# Editing a nanobody against ATP23

The target was the mitochondrial inner membrane protease ATP23 from Neoptera.

Target sequence: MEFLFEDKPIKNEEKKTEENIKSPSKNDSGREWGYDLYPERRGKVSHSLMEIIFQGKGTEDVDKIKCERNVYKCIKQSPLVKLMLAALKSSGCTVDIRRHIACEECDIKVSGGYDPVLNQVIVCQNVAKKESIVQGVLTHEFIHMFDYCQNKLDFKNLDHLACTEIRAANLAHCSFVSAFLQGDASLFNIKEAHQNCVKTKALESVLAVRNVSKNDAIDAIERVFSKCYNDLEPIGRRIRRNSEDIFKAFKEAPYYGYDTDL

Starting nanobody, numbered sequentially along the chain: QVQLVESGGGLVQAGGSLRLSCAASGRTDRITMVGWFRQAPGKERDIVAAINVDFGTTYYADSVKGRFTISRDNAKNTVYLQMNSLKPEDTAVYYCNALLSLGIGGEYAQSWGQGTQVTVSS

Co-folded model of the target and the binder:
Amino acid sequence: MEFLFEDKPIKNEEKKTEENIKSPSKNDSGREWGYDLYPERRGKVSHSLMEIIFQGKGTEDVDKIKCERNVYKCIKQSPLVKLMLAALKSSGCTVDIRRHIACEECDIKVSGGYDPVLNQVIVCQNVAKKESIVQGVLTHEFIHMFDYCQNKLDFKNLDHLACTEIRAANLAHCSFVSAFLQGDASLFNIKEAHQNCVKTKALESVLAVRNVSKNDAIDAIERVFSKCYNDLEPIGRRIRRNSEDIFKAFKEAPYYGYDTDL
Amino acid sequence: QVQLVESGGGLVQAGGSLRLSCAASGRTDRITMVGWFRQAPGKERDIVAAINVDFGTTYYADSVKGRFTISRDNAKNTVYLQMNSLKPEDTAVYYCNALLSLGIGGEYAQSWGQGTQVTVSS
Repeated sequence: MEFLFEDKPIKNEEKKTEENIKSPSKNDSGREWGYDLYPERRGKVSHSLMEIIFQGKGTEDVDKIKCERNVYKCIKQSPLVKLMLAALKSSGCTVDIRRHIACEECDIKVSGGYDPVLNQVIVCQNVAKKESIVQGVLTHEFIHMFDYCQNKLDFKNLDHLACTEIRAANLAHCSFVSAFLQGDASLFNIKEAHQNCVKTKALESVLAVRNVSKNDAIDAIERVFSKCYNDLEPIGRRIRRNSEDIFKAFKEAPYYGYDTDL
Repeated sequence: QVQLVESGGGLVQAGGSLRLSCAASGRTDRITMVGWFRQAPGKERDIVAAINVDFGTTYYADSVKGRFTISRDNAKNTVYLQMNSLKPEDTAVYYCNALLSLGIGGEYAQSWGQGTQVTVSS
């Protein structure tokens, strides 16, 4: 699959014909691995009466409203989300919220995704039910959009995918890790604990979206880890839980040329 | 919903060896790390060794470095602690702990085994 890159997302480009959007190829699961996790991306989803009765289907509209409300709150109130939007705008890839962010139902294994064909961040309305989780999802997927915008991400290249997933985990998810690693640091280096979290989350993300062996994904992560773990653009800091790091990153953004007064 | 079963504990003379096993069952696909902890009478539970089950990275307490080796058999979903050159101060109940990932944006959960007694006589 080739990258689709849009320098200026404008509304008339949102109405482009299907010939401007690459379709999944026909073979076993399609060549676009991971689409099984995003049923709405594969075509229409309809629910039989039996699914409504026995599986609890039919709550999607309520979940969608709640998801969209949480996305709105993050855009208006989250310094981290605002920073990512500013960085994307300064890079020539301005986010149109209605075109580029979609709340939809996903497989329970994922909380979000990035669709490079449609240039859309996916927030999984059935999984990401809290504002804090939606903030993490938006930040994670905006890192992918940023890497794509910067021409640093070819989705066909496993090392590029591993790199963007390391960066997303590092900047969006890992602040401190488990009880193994939260005790007396004399046995475990806090840096090693953090790196373990980043590697684990990156591995889960690569395997969710790419049909490769676990060993191949591990090897890719190890090849690129040092470079990608230390690449903090555009946030500029690793964000510690319950710290001022988010606000410091937001205040520092103008020095990198990002206009945070969106 | 991971169950952990420890085995291999017992009584051994100082300088001897034991191999502990931690067999995992259930949702083992969520396990990211396995660690061994020990608790001596009147003391707090301390970490001994840990392994990342995917990347193979190992961690050891200073008190056991060079004497203990943690390893994993992925096919059997089992983690081992080879304990060599045992000392009386290694006497404790040894617990296996599995760290489970609750998804990419999720937190972690832990599952504990029942414990196995190791006694090192002088």

All structures and changes in binding described here were computed predictions, not laboratory measurements.

## CDR3 beside target Lys201

The first mutant combined I104S and Q110I in the binder's CDR3. Ile104 had rested against target Glu204 and Ser205 and made a backbone hydrogen bond to Lys201, while Gln110 had only grazed target Ala179. The pair was predicted to impair binding severely, and the model could not place the mutant with confidence. Losing the bulky isoleucine was a plausible cause, although neither edit was tested alone. The starting nanobody remained the working design.

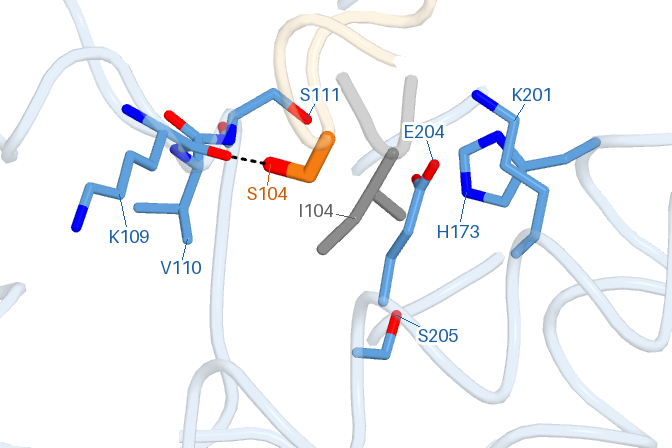
I104S near target Lys201, Glu204 and Ser205, with the old side chain in gray, the new one in orange and target residues in blue. These views use one predicted model apiece and draw its polar contacts as dashes; only those that persist from model to model count as bonds in the text.

## CDR2 and CDR3 along the target helices

F55Y and Y59L changed two aromatic residues in CDR2. Binder Phe55 had sat among target Lys199, Leu203, Ile218, Ile221 and Glu222, and binder Tyr59 had lain against target Phe188 and Glu192. By the model, this mutant was far less likely to bind, and it was dropped. No reliable complex emerged. A hydroxyl at position 55 may have been hard to accommodate among hydrophobic side chains, or leucine may have been a poor substitute for the ring at 59.

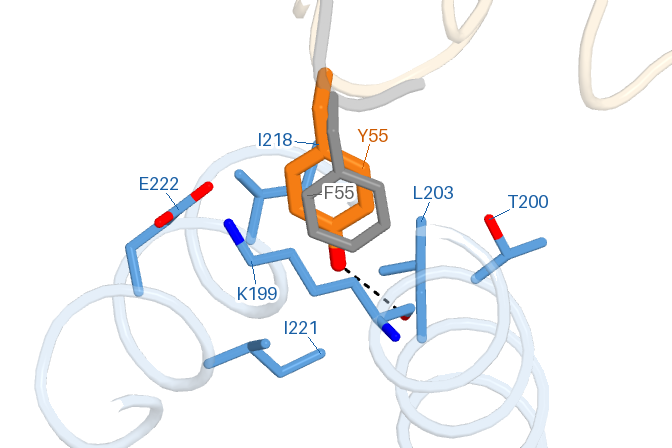
F55Y among target Lys199, Leu203, Ile218, Ile221 and Glu222.

The next mutant paired D54P with F55W. Binder Asp54 had touched target Leu203 and formed a salt bridge with Lys214, right beside the patch occupied by the binder's Phe55. Predicted binding weakened sharply, leaving no trustworthy pose, and neither edit was kept. Proline removed a charge and could have distorted the loop, while tryptophan may have been too large for the site.

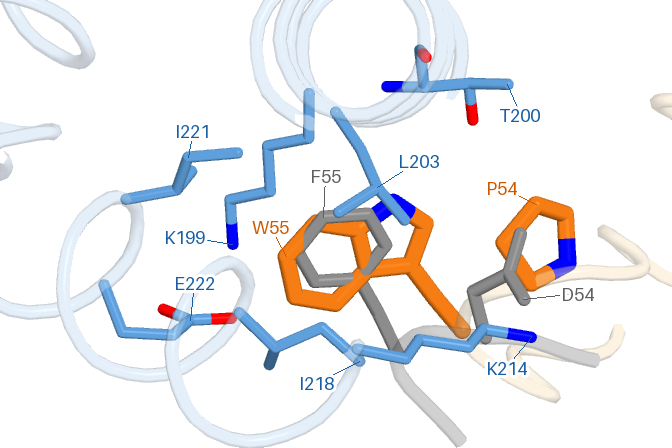
D54P and F55W near target Leu203, Lys214, Ile218 and Ile221.

D54N was then combined with G105E. Binder Asp54 still held its salt bridge, and Gly105 in CDR3 had only brushed target Ser111 and His173. These edits were predicted to improve binding, and both entered the working design. Asn54 hydrogen-bonded to target Lys214 and touched Leu203 and Ile218. Glu105 reached target Met1, Ser111 and His173, and binder Ile104 also met Met1. The salt bridge thus appeared dispensable, though the gain could have come from either edit.

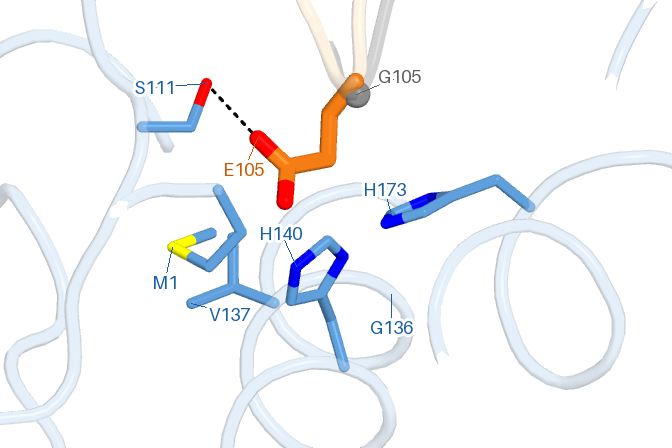
G105E near target Met1, Ser111 and His173.

Y59V and I104W came next. Binder Tyr59 had contacted target Phe188 and Glu192, while binder Ile104 now lay against target Met1, Glu2 and Ser205, with a backbone hydrogen bond to Lys201. The model rated the mutant less likely to bind, so it was set aside. Val59 touched target Asn189 instead, and Trp104 lay on target Ile108 and Lys109. Binder Thr57 gained a hydrogen bond to target Asn196, but binder Glu105 and Gly106 lost their respective contacts with target Met1 and Lys201. The new interactions apparently did not repay those lost.

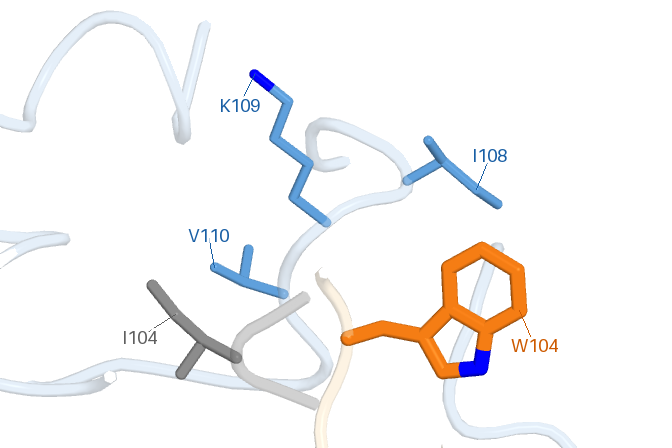
I104W beside target Ile108, Lys109 and Val110, with the old binder laid onto the new pose.

## The patch around target Leu203 and Ile218

Another mutant carried T32Q and F55D. Thr32 in CDR1 had touched target Thr200, and binder Phe55 had covered the target's Leu203, Ile218 and Ile221. A large loss of binding was predicted, with no dependable pose, and the working design stood. Burying a carboxylate against hydrocarbon costs it its surrounding water, and target Glu222 could have repelled it, although T32Q may have contributed too.

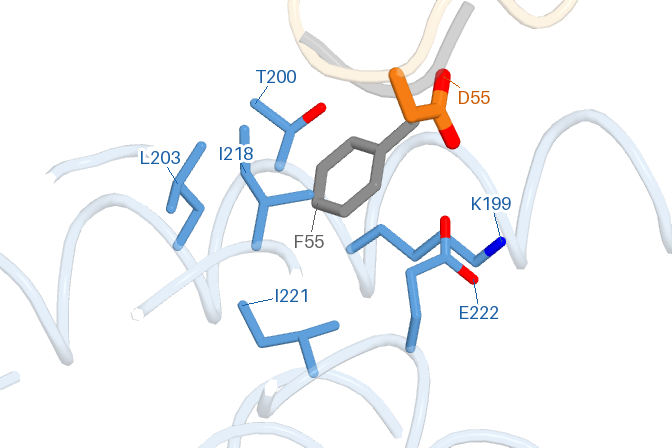
F55D laid onto the earlier design's pose, near target Leu203, Ile218, Ile221 and Glu222.

F55N put a neutral amide at the same site, together with Y108V in CDR3, where Tyr108 had leaned on target Phe176. This pair was also predicted to impair binding greatly and was discarded. The model found no convincing placement for it. Every replacement of Phe55 so far had come with a second edit, but together they suggested that the patch suited a plain phenyl ring.

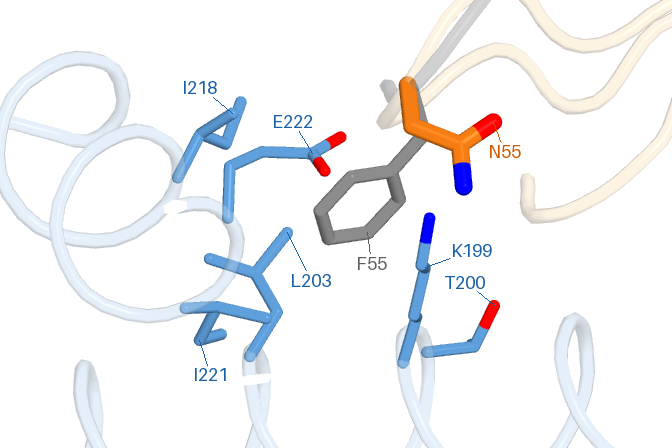
F55N laid onto the earlier design's pose, near target Lys199, Leu203 and Ile218.

## Around target Ser111, Phe188 and Leu203

E105N was tried alone, replacing the binder glutamate that had touched target Met1, Ser111 and His173. Predicted binding was essentially unchanged, and the working design kept Glu105. Asn105 made a hydrogen bond to target Ser111, while binder Gly103 lost its backbone hydrogen bond to target Lys201, perhaps an even trade.

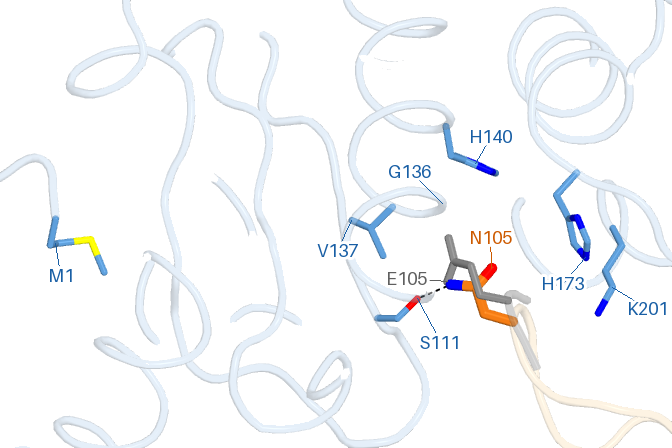
E105N near target Met1, Ser111, His173 and Lys201.

The following mutant joined R30S to Y59F. Arg30 in CDR1 had made no lasting contact with the target, whereas binder Tyr59 had rested on target Phe188 and Glu192. The edits were predicted to strengthen binding, and both were carried forward. Ser30 also lacked a steady contact, but Phe59 kept the tyrosine's partners and added target Ala193 and Asn196. In CDR3, Tyr108 gained a hydrogen bond to target Glu204, while Gly103 and Ile104 lost their backbone bonds to target Lys201, and Ile104 left target Met1. Removing the hydroxyl may have let the ring settle closer, though an indirect effect of R30S could not be excluded.

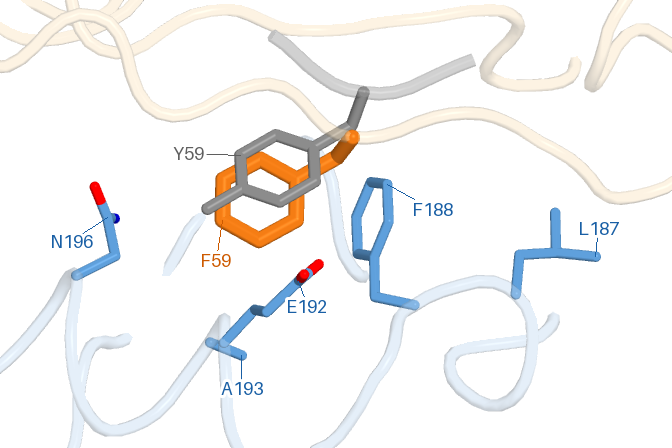
Y59F beside target Phe188, Glu192, Ala193 and Asn196.

F59S then removed that ring, which had spanned target Phe188, Glu192, Ala193 and Asn196. The single edit was predicted to weaken binding, so Phe59 stayed. Serine scarcely reached Phe188 and Glu192, and the binder shifted, parting its Ile47 from target Phe188 and breaking the bond between its Tyr108 and target Glu204. The ring probably helped to orient the whole nanobody as well as covering its own patch.

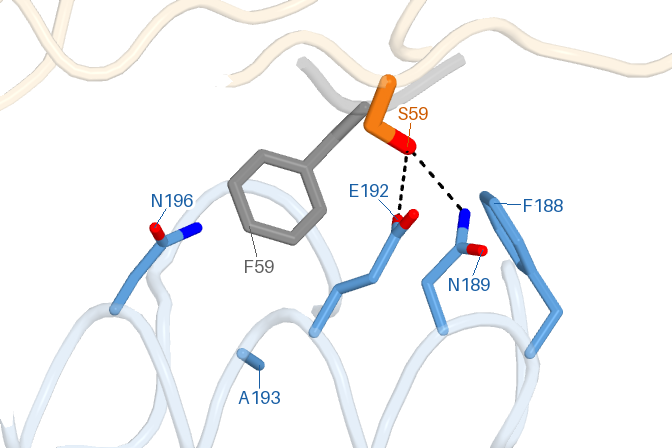
F59S near target Phe188, Glu192, Ala193 and Asn196.

N54R was tested with N97P. Binder Asn54 had lain against target Leu203 and Ile218, and Asn97 in CDR3 had lightly touched target Phe180. By the model, the mutant was much less likely to bind, and it was not kept. There was no credible pose to inspect. Arginine might have been repelled by nearby target Lys214, or proline, which lacks a backbone hydrogen-bond donor, might have disturbed the base of CDR3.

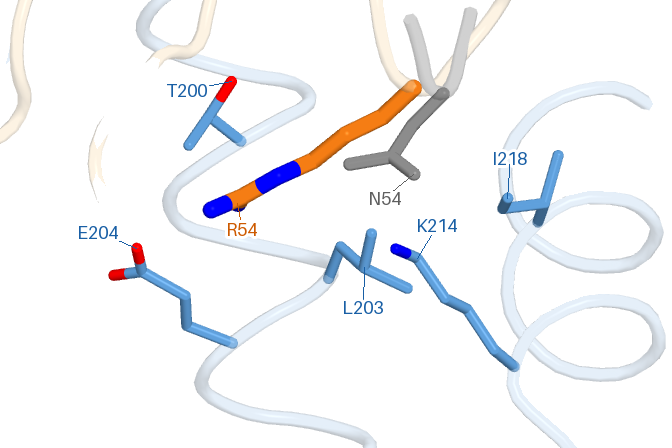
N54R near target Leu203, Lys214 and Ile218.

E105N returned, now in a binder carrying Ser30 and Phe59, where Glu105 had been hydrogen-bonded to target Ser111. This time it was predicted to improve binding, and it joined the working design. The pose shifted, and Asn105 hydrogen-bonded to the backbone of target Ile108, paired backbone to backbone with Lys109, and nestled against Lys109 and Val110. Binder Ile104 gained contacts with target Val110, Glu204 and Ala208. An amide can donate a hydrogen bond to a backbone carbonyl, which a charged glutamate cannot. Since the same edit had earlier made no difference, its benefit apparently depended on the changes adopted in between.

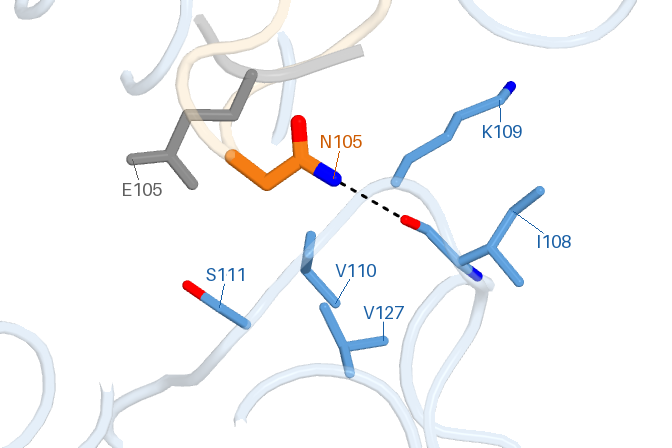
E105N beside target Ile108, Lys109, Val110 and Ser111.

## The surface around target Phe180

G35F and A50T enlarged two small binder residues. Gly35 in CDR1 had just reached target Phe180, and Ala50 in CDR2 had sat against the same ring. The model predicted much weaker binding, and both edits were rejected. In the shifted pose neither new side chain held a steady target contact, and framework Phe37 lost Phe180 as well. The added bulk probably filled the space that the target's ring had occupied.

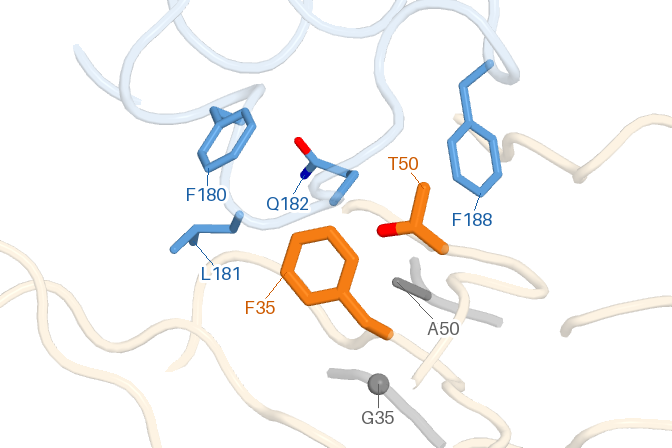
G35F and A50T near target Phe180, Leu181, Gln182 and Phe188.

M33F changed a CDR1 methionine that had also touched target Phe180. It was predicted to impair binding severely, so Met33 was retained. Phe33 contacted target Phe180 and Asn196, and binder Thr57 gained a hydrogen bond to Asn196. However, the binder moved, and its Phe37, Asn52 and Asn105 lost their respective contacts with target Phe180, Thr200 and Val110. A rigid ring seemingly could not fit where flexible methionine had, so local gains came at the expense of the wider interface.

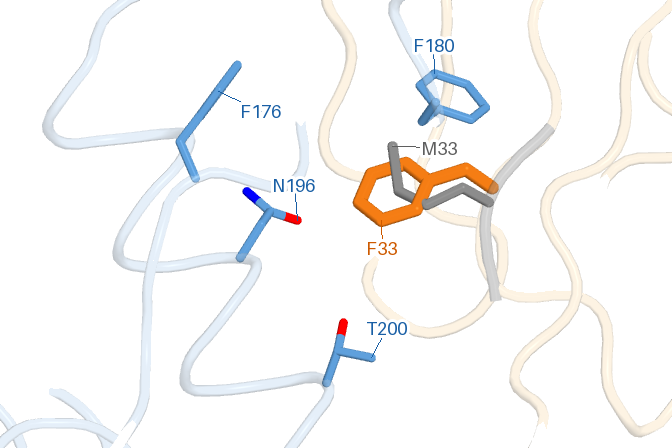
M33F among target Phe176, Phe180, Asn196 and Thr200.

L99G and S101K altered CDR3, where Leu99 had rested on target Phe180 and Ser101 had hydrogen-bonded to target Glu204. This mutant was far less likely to bind, by the model, and was dropped. Lys101 formed a salt bridge with Glu204, but Gly99 hardly met Phe180. Binder Ile104 also lost target Glu204, and binder Tyr108 lost target Lys201. The new charge pair apparently could not offset the lost packing, and the long lysine may itself have displaced its neighbors.

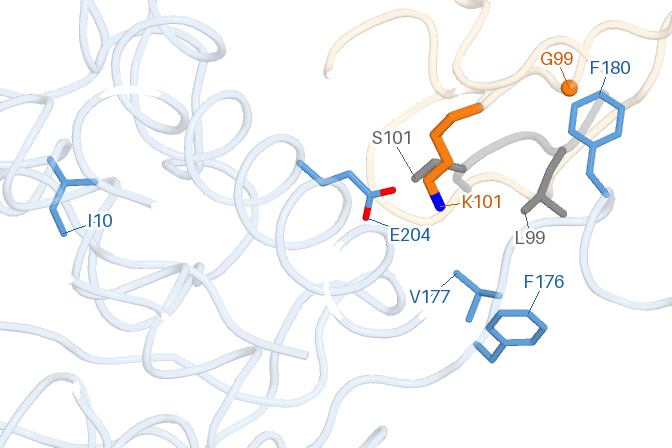
L99G and S101K near target Phe176, Phe180 and Glu204.

## The CDR2 rings

F55D and F59R put charges in place of both CDR2 phenylalanines. Phe55 had occupied the patch around target Leu203, Ile218 and Ile221, and Phe59 had covered target Phe188, Glu192, Ala193 and Asn196. The pair was predicted to weaken binding drastically and was not adopted. The model could not settle on a complex. Although opposite charges lay nearby on target Lys199 and Glu192, they probably could not compensate for the loss of two nonpolar surfaces.

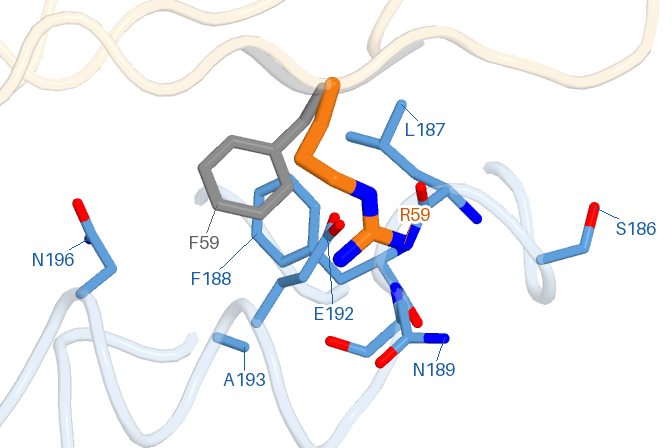
F59R laid onto the earlier design's pose, near target Phe188, Glu192, Ala193 and Asn196.

## The whole interface

The best design overall carried R30S, D54N, Y59F and G105N, the last reached by way of glutamate. By the model, it was far more likely to bind than the starting nanobody, and its interface was predicted with confidence.

Final sequence: QVQLVESGGGLVQAGGSLRLSCAASGRTDSITMVGWFRQAPGKERDIVAAINVNFGTTFYADSVKGRFTISRDNAKNTVYLQMNSLKPEDTAVYYCNALLSLGINGEYAQSWGQGTQVTVSS

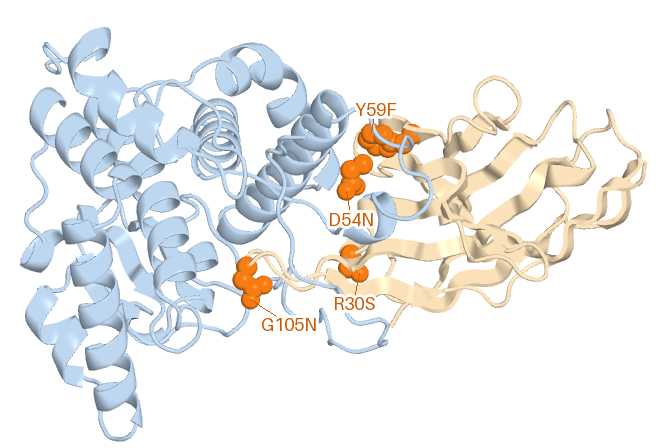
The final complex, with the target in pale blue, the binder in pale orange and side chains that differ from the start as orange spheres.

The predictions favored phenylalanine at binder positions 55 and 59, one against target Leu203, Ile218 and Ile221 and the other beside Phe188 and Ala193. Only at 59 was the ring's value isolated by a single edit. Around target Phe180, they favored a hydrophobic lining of binder Met33, Phe37 and Leu99, with small Gly35 and Ala50 leaving room for the ring.

Neutral polar side chains suited other sites: binder Asn52 bonded to target Asn196 and Thr200, binder Asn54 lay beside target Leu203, and binder Ser101 and Tyr108 bonded to target Glu204. With Ser30 and Phe59 in place, the model preferred binder Asn105, next to the retained Ile104, along the target loop from Ile108 to Val110.

The predictions disfavored mutants that replaced Phe55 or Ile104, removed the ring at 59, put proline at 54 or 97, or crowded or stripped the lining around target Phe180. An added hydrogen bond or salt bridge did not rescue predicted binding when packing around that ring was lost.